The target is a tail fiber assembly protein from Arsenophonus: MFRLFKAYTYTSDTHELLGPCDAYTDETHDILPFHTEKKPIDKKEGFAVVFNEQNQEWEYQEDHRGLVLFDTKSGQSVTLEKLGKVPAYLTPLAPESEFDVWDGEKWVKDVEAETLAKRQQLEGLKQQKLYEATKIITPLQDAVYLDMATEEEKTQLRNWTLYRLNLHRKDISTAPDIDWPIKPE

The starting design is a 93-residue minibinder: SSGMTDEEKLDFAEELLQALEDEVDRMPIYFGEKAAKEAGRRLERMKEKALREVAKEHGVKVGDFSPEQYLEAMSNNLRAFPKMYRETYKASQ

This is the structural model for those sequences.
């Protein structure tokens, strides 16, 4: 003969309480996975109700899921998706720049790192501009060398060579804003 | 049969079936939509098998079941369900 009894279901991953259900069993009392007869403890703000299968008891776990926090080493945002305490390496304080470094309580800007990064960025841009100019100049030089250049090609060679020379001579180590040479048409 | 009317047997059989359908309805949460859909189809086949087996045992057609025979079929379906549930869980891993 089957009997009706009150059971409670919980999730397969976190074992978080889902709710009550009606369950039926015969004399074997065969309970399905993720079901328990144990009545849940009361809901509590800031916590999830979770079943501990080893102890066969309902427990509280801190529930910070959905909070957006920041990794104190990388500055990257993290949305919490797991139950439990907030890890100590996460802070609710957002860094203001990529050069901010966590001092244990707050973000502090590393001004020397910022200055170095700006100089490296400008050097990279200078090298990119030089490379682009060289790509244009090389076939024009070949045409002039072979005495096959048009008057237009000779003019372009002069203009692009002057531009490239001005790029080479531009000193970026002392200036925060660079007045780059104007590219030929 | 002992202590239950014909109406009570039919009502109880429908409660047993509804309990299994409710379990399948929760499976997307546990095992995902694909496994839950397969479990639903499997539950329907299990019900049909339970009905056919009781029909054969008693030498009657399913449409001619007494309330007692219908309850027997739904009870057998219920007893088979935990195995199907565990197999669905294993397949979802």

The site spans strands and loops of the target. The strands present L4, L18 and Y24, while the loops contribute F2, S12, the acidic D26 and the stretch L32, P33, F34 and H35. The binder meets this surface with helices 1 and 3.

All structures and outcomes here are computed, so each verdict reflects a predicted interface and not a measured affinity. Each trial is compared with the baseline, the best design up to that point, and every mutation is in the binder.

## Trial 1: R26Q

R26, on helix 1, only grazes target T9, C21 and H35. What happens when it becomes a neutral glutamine?

Prediction: Computed binding goes down, and R26 stays. The variant cannot be placed reliably on the target. Arginine's reach or charge may help, but its faint contacts do not explain the loss.

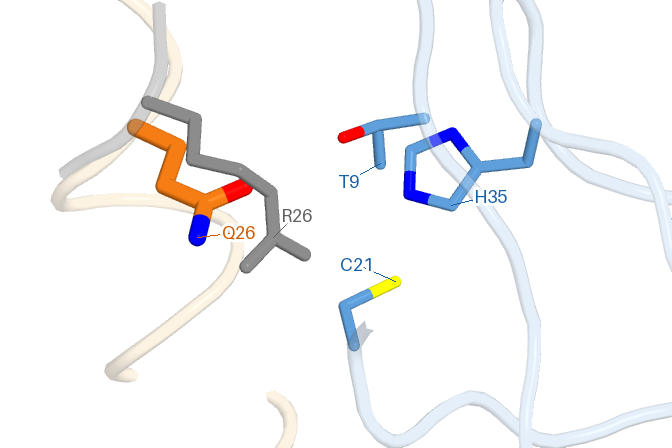
R26Q beside target T9, C21 and H35, with the old side chain in gray, the new one in orange and target residues in blue. These views use one predicted model apiece and draw its polar contacts as dashes; the text follows the consensus of the predictions, so the two can differ.

## Trial 2: R79V and R86G

On helix 3, R79 rests against target F2 and forms a salt bridge with target D26, while R86 pairs with target D30 and touches target P33. How do valine and glycine compare?

Prediction: The pair is computed to be unfavorable and is dropped. No dependable complex emerges. Removing both salt bridges could be responsible, as could putting two poor helix formers into a helix.

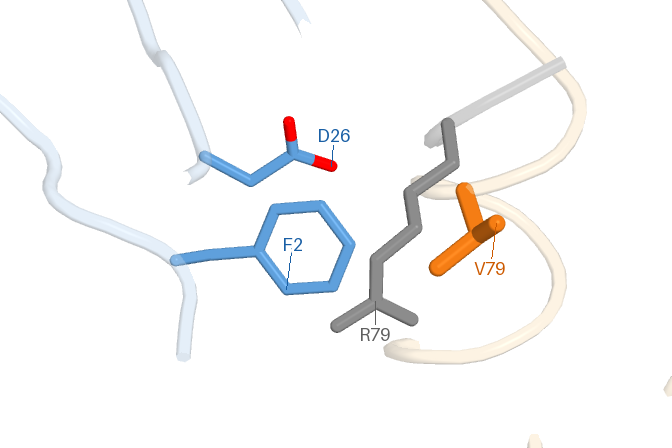
R79V with target F2 and D26.

## Trial 3: R79K

Lysine retains the positive charge that R79 holds beside target F2 and D26. Does this exchange matter?

Prediction: Computed binding is essentially unchanged, and the baseline keeps R79. K79 still touches target F2 but gives up the salt bridge, amid some gains and losses elsewhere. That particular ion pair therefore seems dispensable.

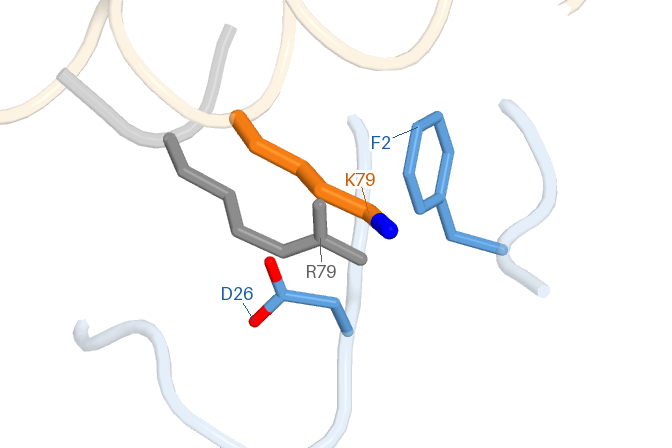
R79K with target F2 and D26.

## Trial 4: F31M and P82W

Binder F31 lies against target F34, and binder P82 against target D30 and L32. What follows from a flexible methionine at 31 and a large tryptophan at 82?

Prediction: The modelled interaction gets weaker, so the baseline stands. The new contacts are uncertain. Tryptophan may crowd the space that proline occupies, though this trial cannot separate the two mutations.

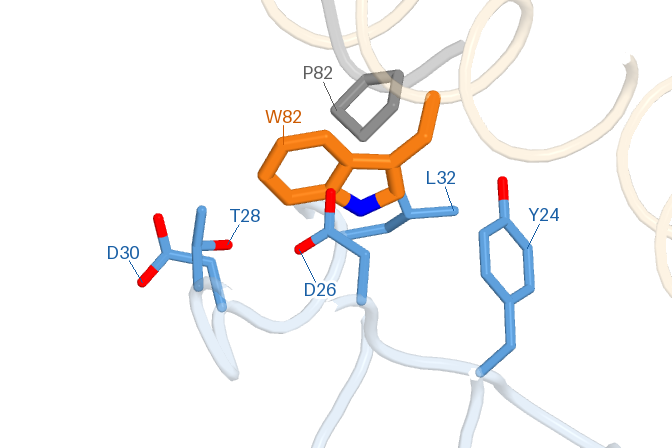
P82W among target Y24, D26, T28, D30 and L32.

## Trial 5: M4Q and Y85K

M4 sits in a binder loop without lasting target contact, whereas Y85 on helix 3 leans on target L32 and P33. What do glutamine and lysine do here?

Prediction: Together they are predicted to impair binding severely, and neither is kept. The model settles on no clear arrangement. Y85K is the likelier cause, since it swaps a ring for a charge beside nonpolar residues, but it is not tested alone.

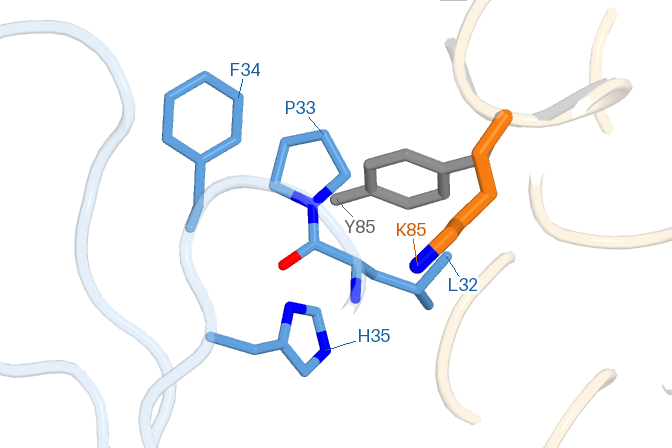
Y85K, overlaid on the baseline's pose, with target L32, P33, F34 and H35.

## Trial 6: E23R and R79L

E23 on helix 1 touches target L32 and hydrogen-bonds to target H35, while R79 contacts target F2 and D26. What if the first charge is reversed and the second removed?

Prediction: Computed binding goes down sharply, and the baseline is retained. No trustworthy structure results. Arginine cannot accept a hydrogen bond through its side chain as glutamate does, which may break the link to target H35. R79L may also contribute.

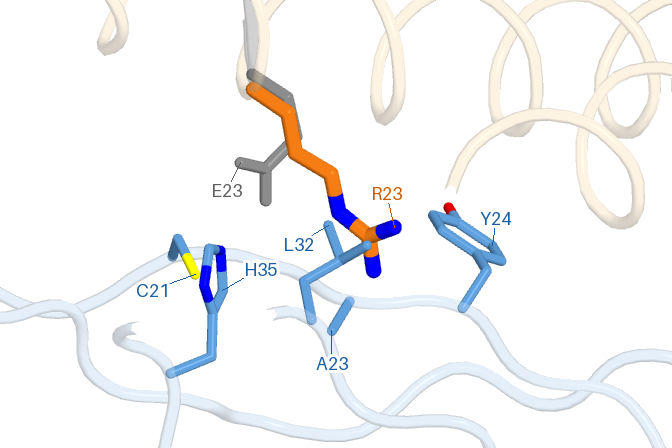
E23R, overlaid on the baseline's pose, with target C21, A23, Y24, L32 and H35.

## Trial 7: Y30W

Y30 on helix 1 contacts target T11 and L18 and has a backbone hydrogen bond with target S12. How does a larger aromatic residue fare?

Prediction: Y30W is predicted to diminish binding and is set aside. Its placement is unresolved, but the double ring plausibly needs more room than this part of the target offers.

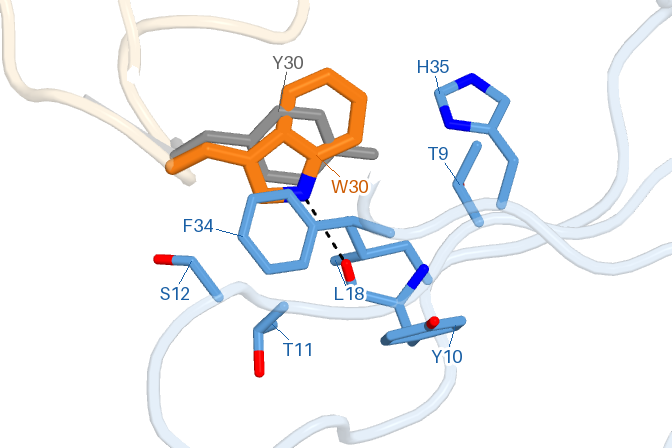
Y30W with target T11, S12, L18, F34 and their neighbors.

## Trial 8: Y85S and R86L

Binder Y85 covers target L32 and P33, and its neighbor R86 reaches target D30 and P33. What is the effect of a small serine at 85 and a leucine at 86?

Prediction: The combination is computed to be strongly unfavorable and is discarded. Its contacts cannot be assigned with confidence. Both variants lacking Y85 fare very poorly, which suggests that the ring matters, although each carries a second mutation.

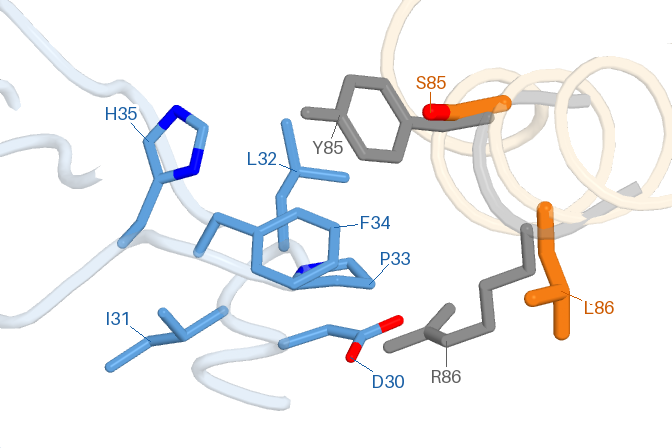
Y85S and R86L, overlaid on the baseline's pose, with target residues D30 through H35.

## Trial 9: E23L and R26Y

Binder E23 meets target L32 and hydrogen-bonds to target H35, while R26 brushes target T9, C21 and H35. What if both become uncharged and more hydrophobic?

Prediction: The modelled interaction gets much weaker, leaving the baseline in place. There is no reliable geometry to inspect. Leucine cannot make glutamate's hydrogen bond, and trial 1 suggests that losing R26 carries its own cost.

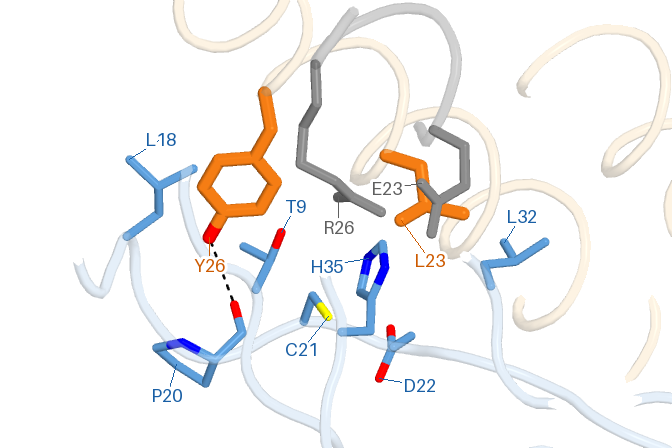
E23L and R26Y with target T9, L18, P20, C21, D22, L32 and H35.

## Trial 10: A19I and F31M

On helix 1, the small A19 touches target Y24, and F31 touches target F34. How does the design respond to isoleucine and methionine at these positions?

Prediction: The pair is predicted to improve binding and becomes the baseline. I19 reaches target L4 as well as Y24, while M31 has no persistent contact. Binder F12 shifts from target Y24 to L4. Target Y24 also loses binder E15 and L16, but gains contact with binder L20 and a backbone hydrogen bond with binder L78.

Fuller nonpolar packing by isoleucine is a plausible reason, although neither mutation is isolated. Because F31M is tolerated here, P82W looks the likelier problem in trial 4.

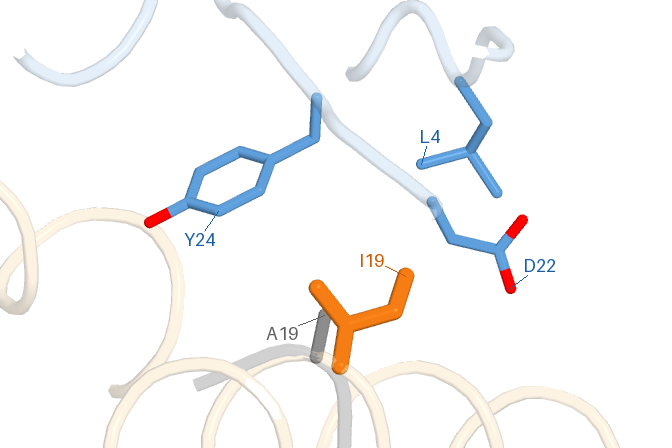
A19I with target L4, D22 and Y24.

## Trial 11: S75I

S75 on helix 3 sits against target F2. Does a hydrophobic isoleucine beside that ring make a difference?

Prediction: The modelled interaction stays about level, so S75 remains. I75 touches the same target residue and finds no new partner, suggesting that extra nonpolar bulk adds little here.

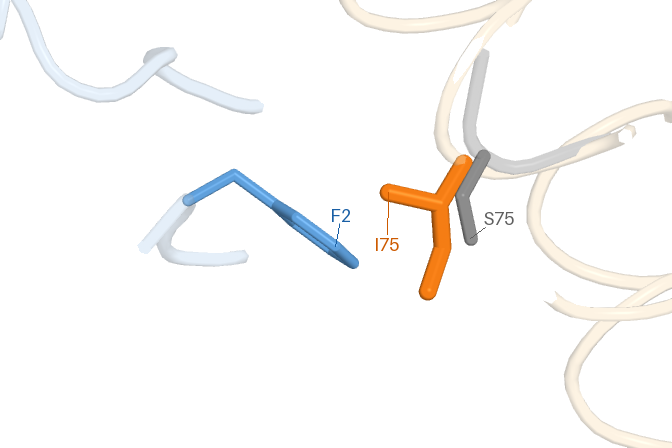
S75I next to target F2.

## Trial 12: S75D and L78V

Binder S75 and L78 both contact target F2, and L78 also meets target Y24 through packing and a backbone hydrogen bond. What comes of an aspartate at 75 and a shorter valine at 78?

Prediction: These mutations are predicted to diminish binding and are not carried forward. D75 still touches target F2, but V78 keeps only its packing against target Y24. Binder R79 loses its salt bridge to target D26, while R86 gains one to target D30. Valine may be too short to span both rings, and a charge beside target F2 may add to the cost.

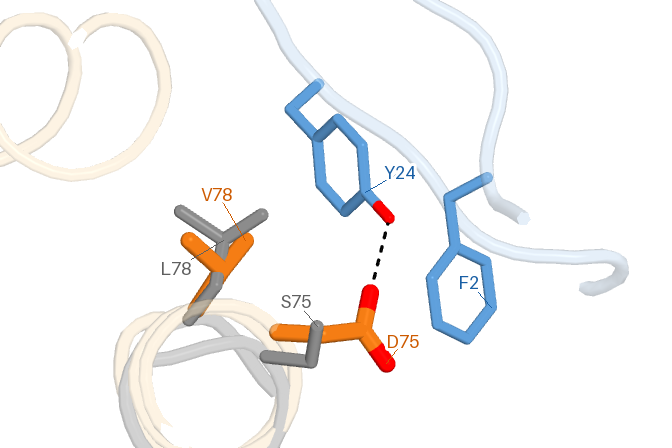
L78V and S75D with target F2 and Y24.

## Trial 13: F81M

F81 on helix 3 presses against target L32. What happens when its rigid ring gives way to methionine?

Prediction: Computed binding goes up markedly, and F81M joins the baseline. M81 still contacts target L32, and the differences appear on helix 1. Y30 gains a backbone-to-backbone hydrogen bond with target S12 and contact with target H35, and M31 reaches target F34. Meanwhile I19 and L20 leave target Y24, and E23 loses its packing against target H35. The flexible side chain may let the binder settle differently, but its own contact does not explain the gain.

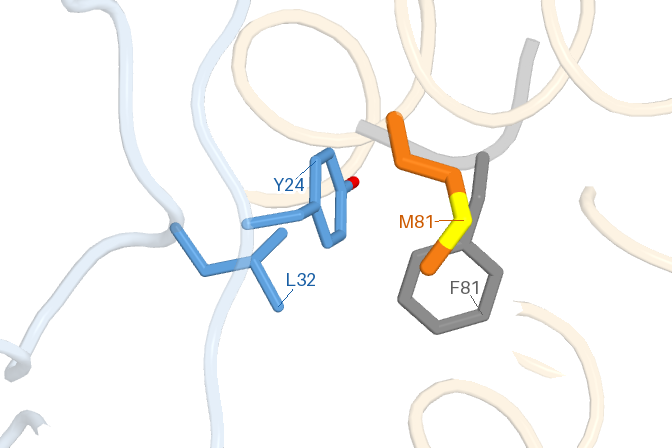
F81M with target Y24 and L32.

## Trial 14: Y30V and M81F

Binder Y30 now hydrogen-bonds to target S12 through the backbone and lies against target F34 and H35, while M81 touches target L32. What if position 30 shrinks to valine and position 81 returns to phenylalanine?

Prediction: The combination is predicted to boost binding, and both mutations enter the baseline. V30 keeps the bonds to target S12 and nestles against target L18 and F34, while F81 contacts target L32. Binder I19 and L20 regain target Y24, and E23 again packs against target H35, though a few contacts go, including that of M31 with target F34.

This design differs from the trial 10 baseline only by Y30V, so valine accounts for the advance over that design. Its compact shape probably allows close backbone pairing while the rest of helix 1 stays seated.

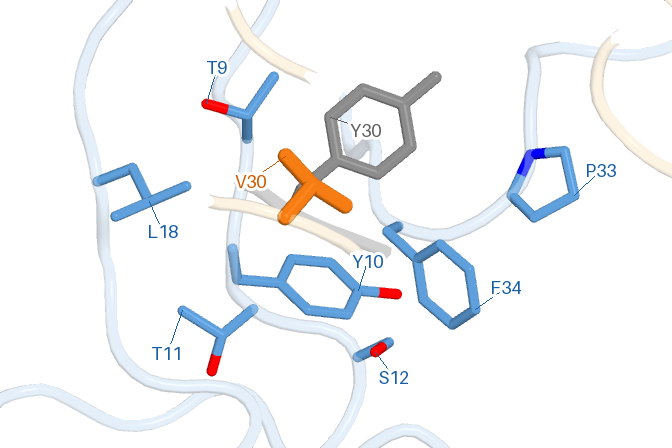
Y30V with target S12, L18, F34 and their neighbors.

## Trial 15: E23H and V30L

Binder E23 touches target L32 and hydrogen-bonds to target H35, while V30 engages target S12, L18 and F34. How do histidine and the slightly longer leucine perform?

Prediction: They are computed to be highly unfavorable, and the baseline holds. H23 touches target A23, Y24, L32 and H35 but lacks the hydrogen bond. L30 loses target L18 and the backbone-to-backbone bond with target S12, though another bond to that serine survives. Binder Y85 also loses its hydrogen bond to the backbone of target P33. The added packing apparently cannot replace these polar links, and either mutation could be responsible.

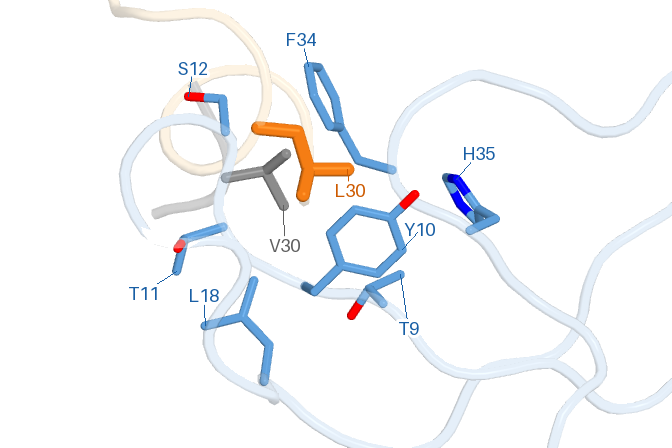
V30L with target S12, L18, F34, H35 and nearby residues.

## Trial 16: M31R

In the baseline, M31 makes only glancing contact with target S12. What does a positively charged arginine do there?

Prediction: M31R is predicted to impair binding greatly and is rejected. The variant has no well-defined bound position, and methionine's sparse contacts do not account for so large an effect. One possibility is that a charged group is hard to accommodate so near the backbone pairing at target S12.

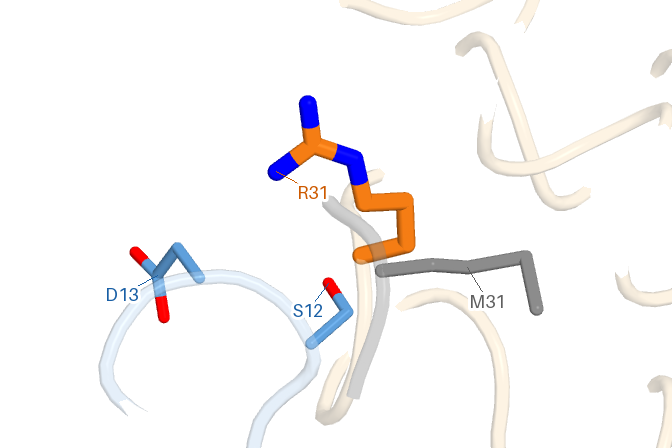
M31R with target S12 and D13.

## Trial 17: L20V and M31H

L20 on helix 1 rests on target Y24, and M31 skims target S12. What results from valine at 20 together with histidine at 31?

Prediction: The modelled interaction gets far weaker, so neither mutation is adopted. The complex is too uncertain to read. Valine may fall short of target Y24, and histidine, like arginine, may be too polar for position 31.

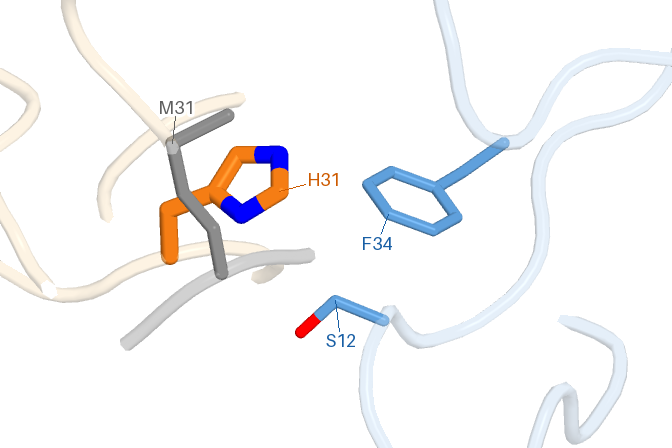
M31H with target S12 and F34.

## Trial 18: L78V and P82N

Binder L78 spans target F2 and Y24, with a backbone hydrogen bond to the latter, and P82 fits against target Y24, H29 and L32. How do valine and a polar asparagine compare?

Prediction: Computed binding goes down steeply, and the baseline is unchanged. V78 retains only packing with target Y24, and N82 only with target L32. Binder E23 and F81 lose target L32, V30 loses its backbone-to-backbone bond with target S12, and E15 comes close to the like-charged target D22. Poorer packing on helix 3 seems to unsettle both helices, though neither mutation is tested alone.

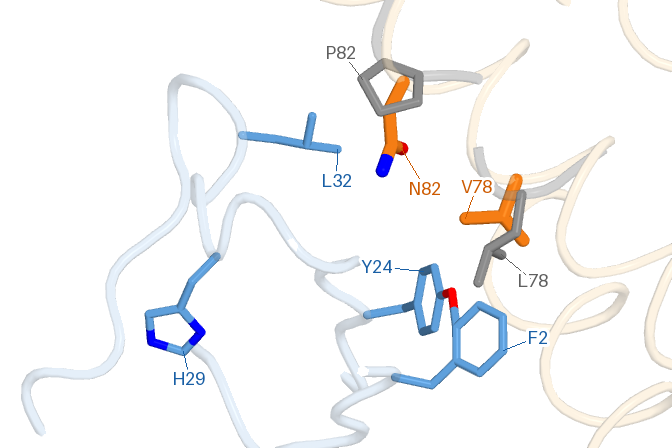
P82N and L78V with target F2, Y24, H29 and L32.

## The resulting design

The best design overall is the one from trial 14: SSGMTDEEKLDFAEELLQILEDEVDRMPIVMGEKAAKEAGRRLERMKEKALREVAKEHGVKVGDFSPEQYLEAMSNNLRAFPKMYRETYKASQ

It carries A19I, Y30V and F31M. Its interface is modelled with confidence, and its predicted binding is far stronger than that of the start.

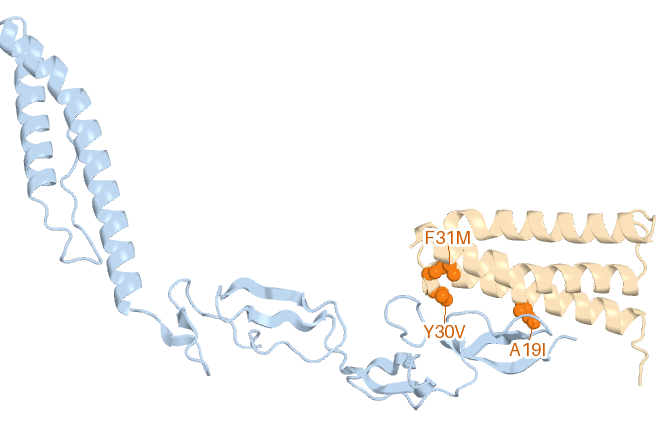
The whole final complex, with the target in pale blue, the binder in pale orange and side chains that differ from the start as orange spheres.

## What this target wants from a binder

On helix 1, the predictions favor nonpolar side chains at 12, 16, 19 and 20 to cover target L4 and Y24. They favor glutamate at 23, hydrogen-bonded to target H35, although its replacements all come with a second mutation. Arginine is preferred to glutamine at 26. Position 30 does best with a compact valine that meets target L18 and F34 while its backbone pairs with target S12, and position 31 suits a nonpolar residue such as methionine.

On helix 3, the predictions favor leucine at 78 across target F2 and Y24, proline at 82 against target Y24, H29 and L32, and tyrosine at 85 over target L32, P33 and F34, again on the evidence of paired mutations. Phenylalanine or methionine can serve at 81 against target L32, with methionine much preferred when position 30 is tyrosine. Isoleucine at 75 and lysine at 79 make little difference.

The predictions argue against tryptophan at 30 and arginine at 31 and, less directly, against shortening the leucines at 20 and 78, placing bulky or polar residues at 82, or giving up the glutamate at 23 or the ring at 85.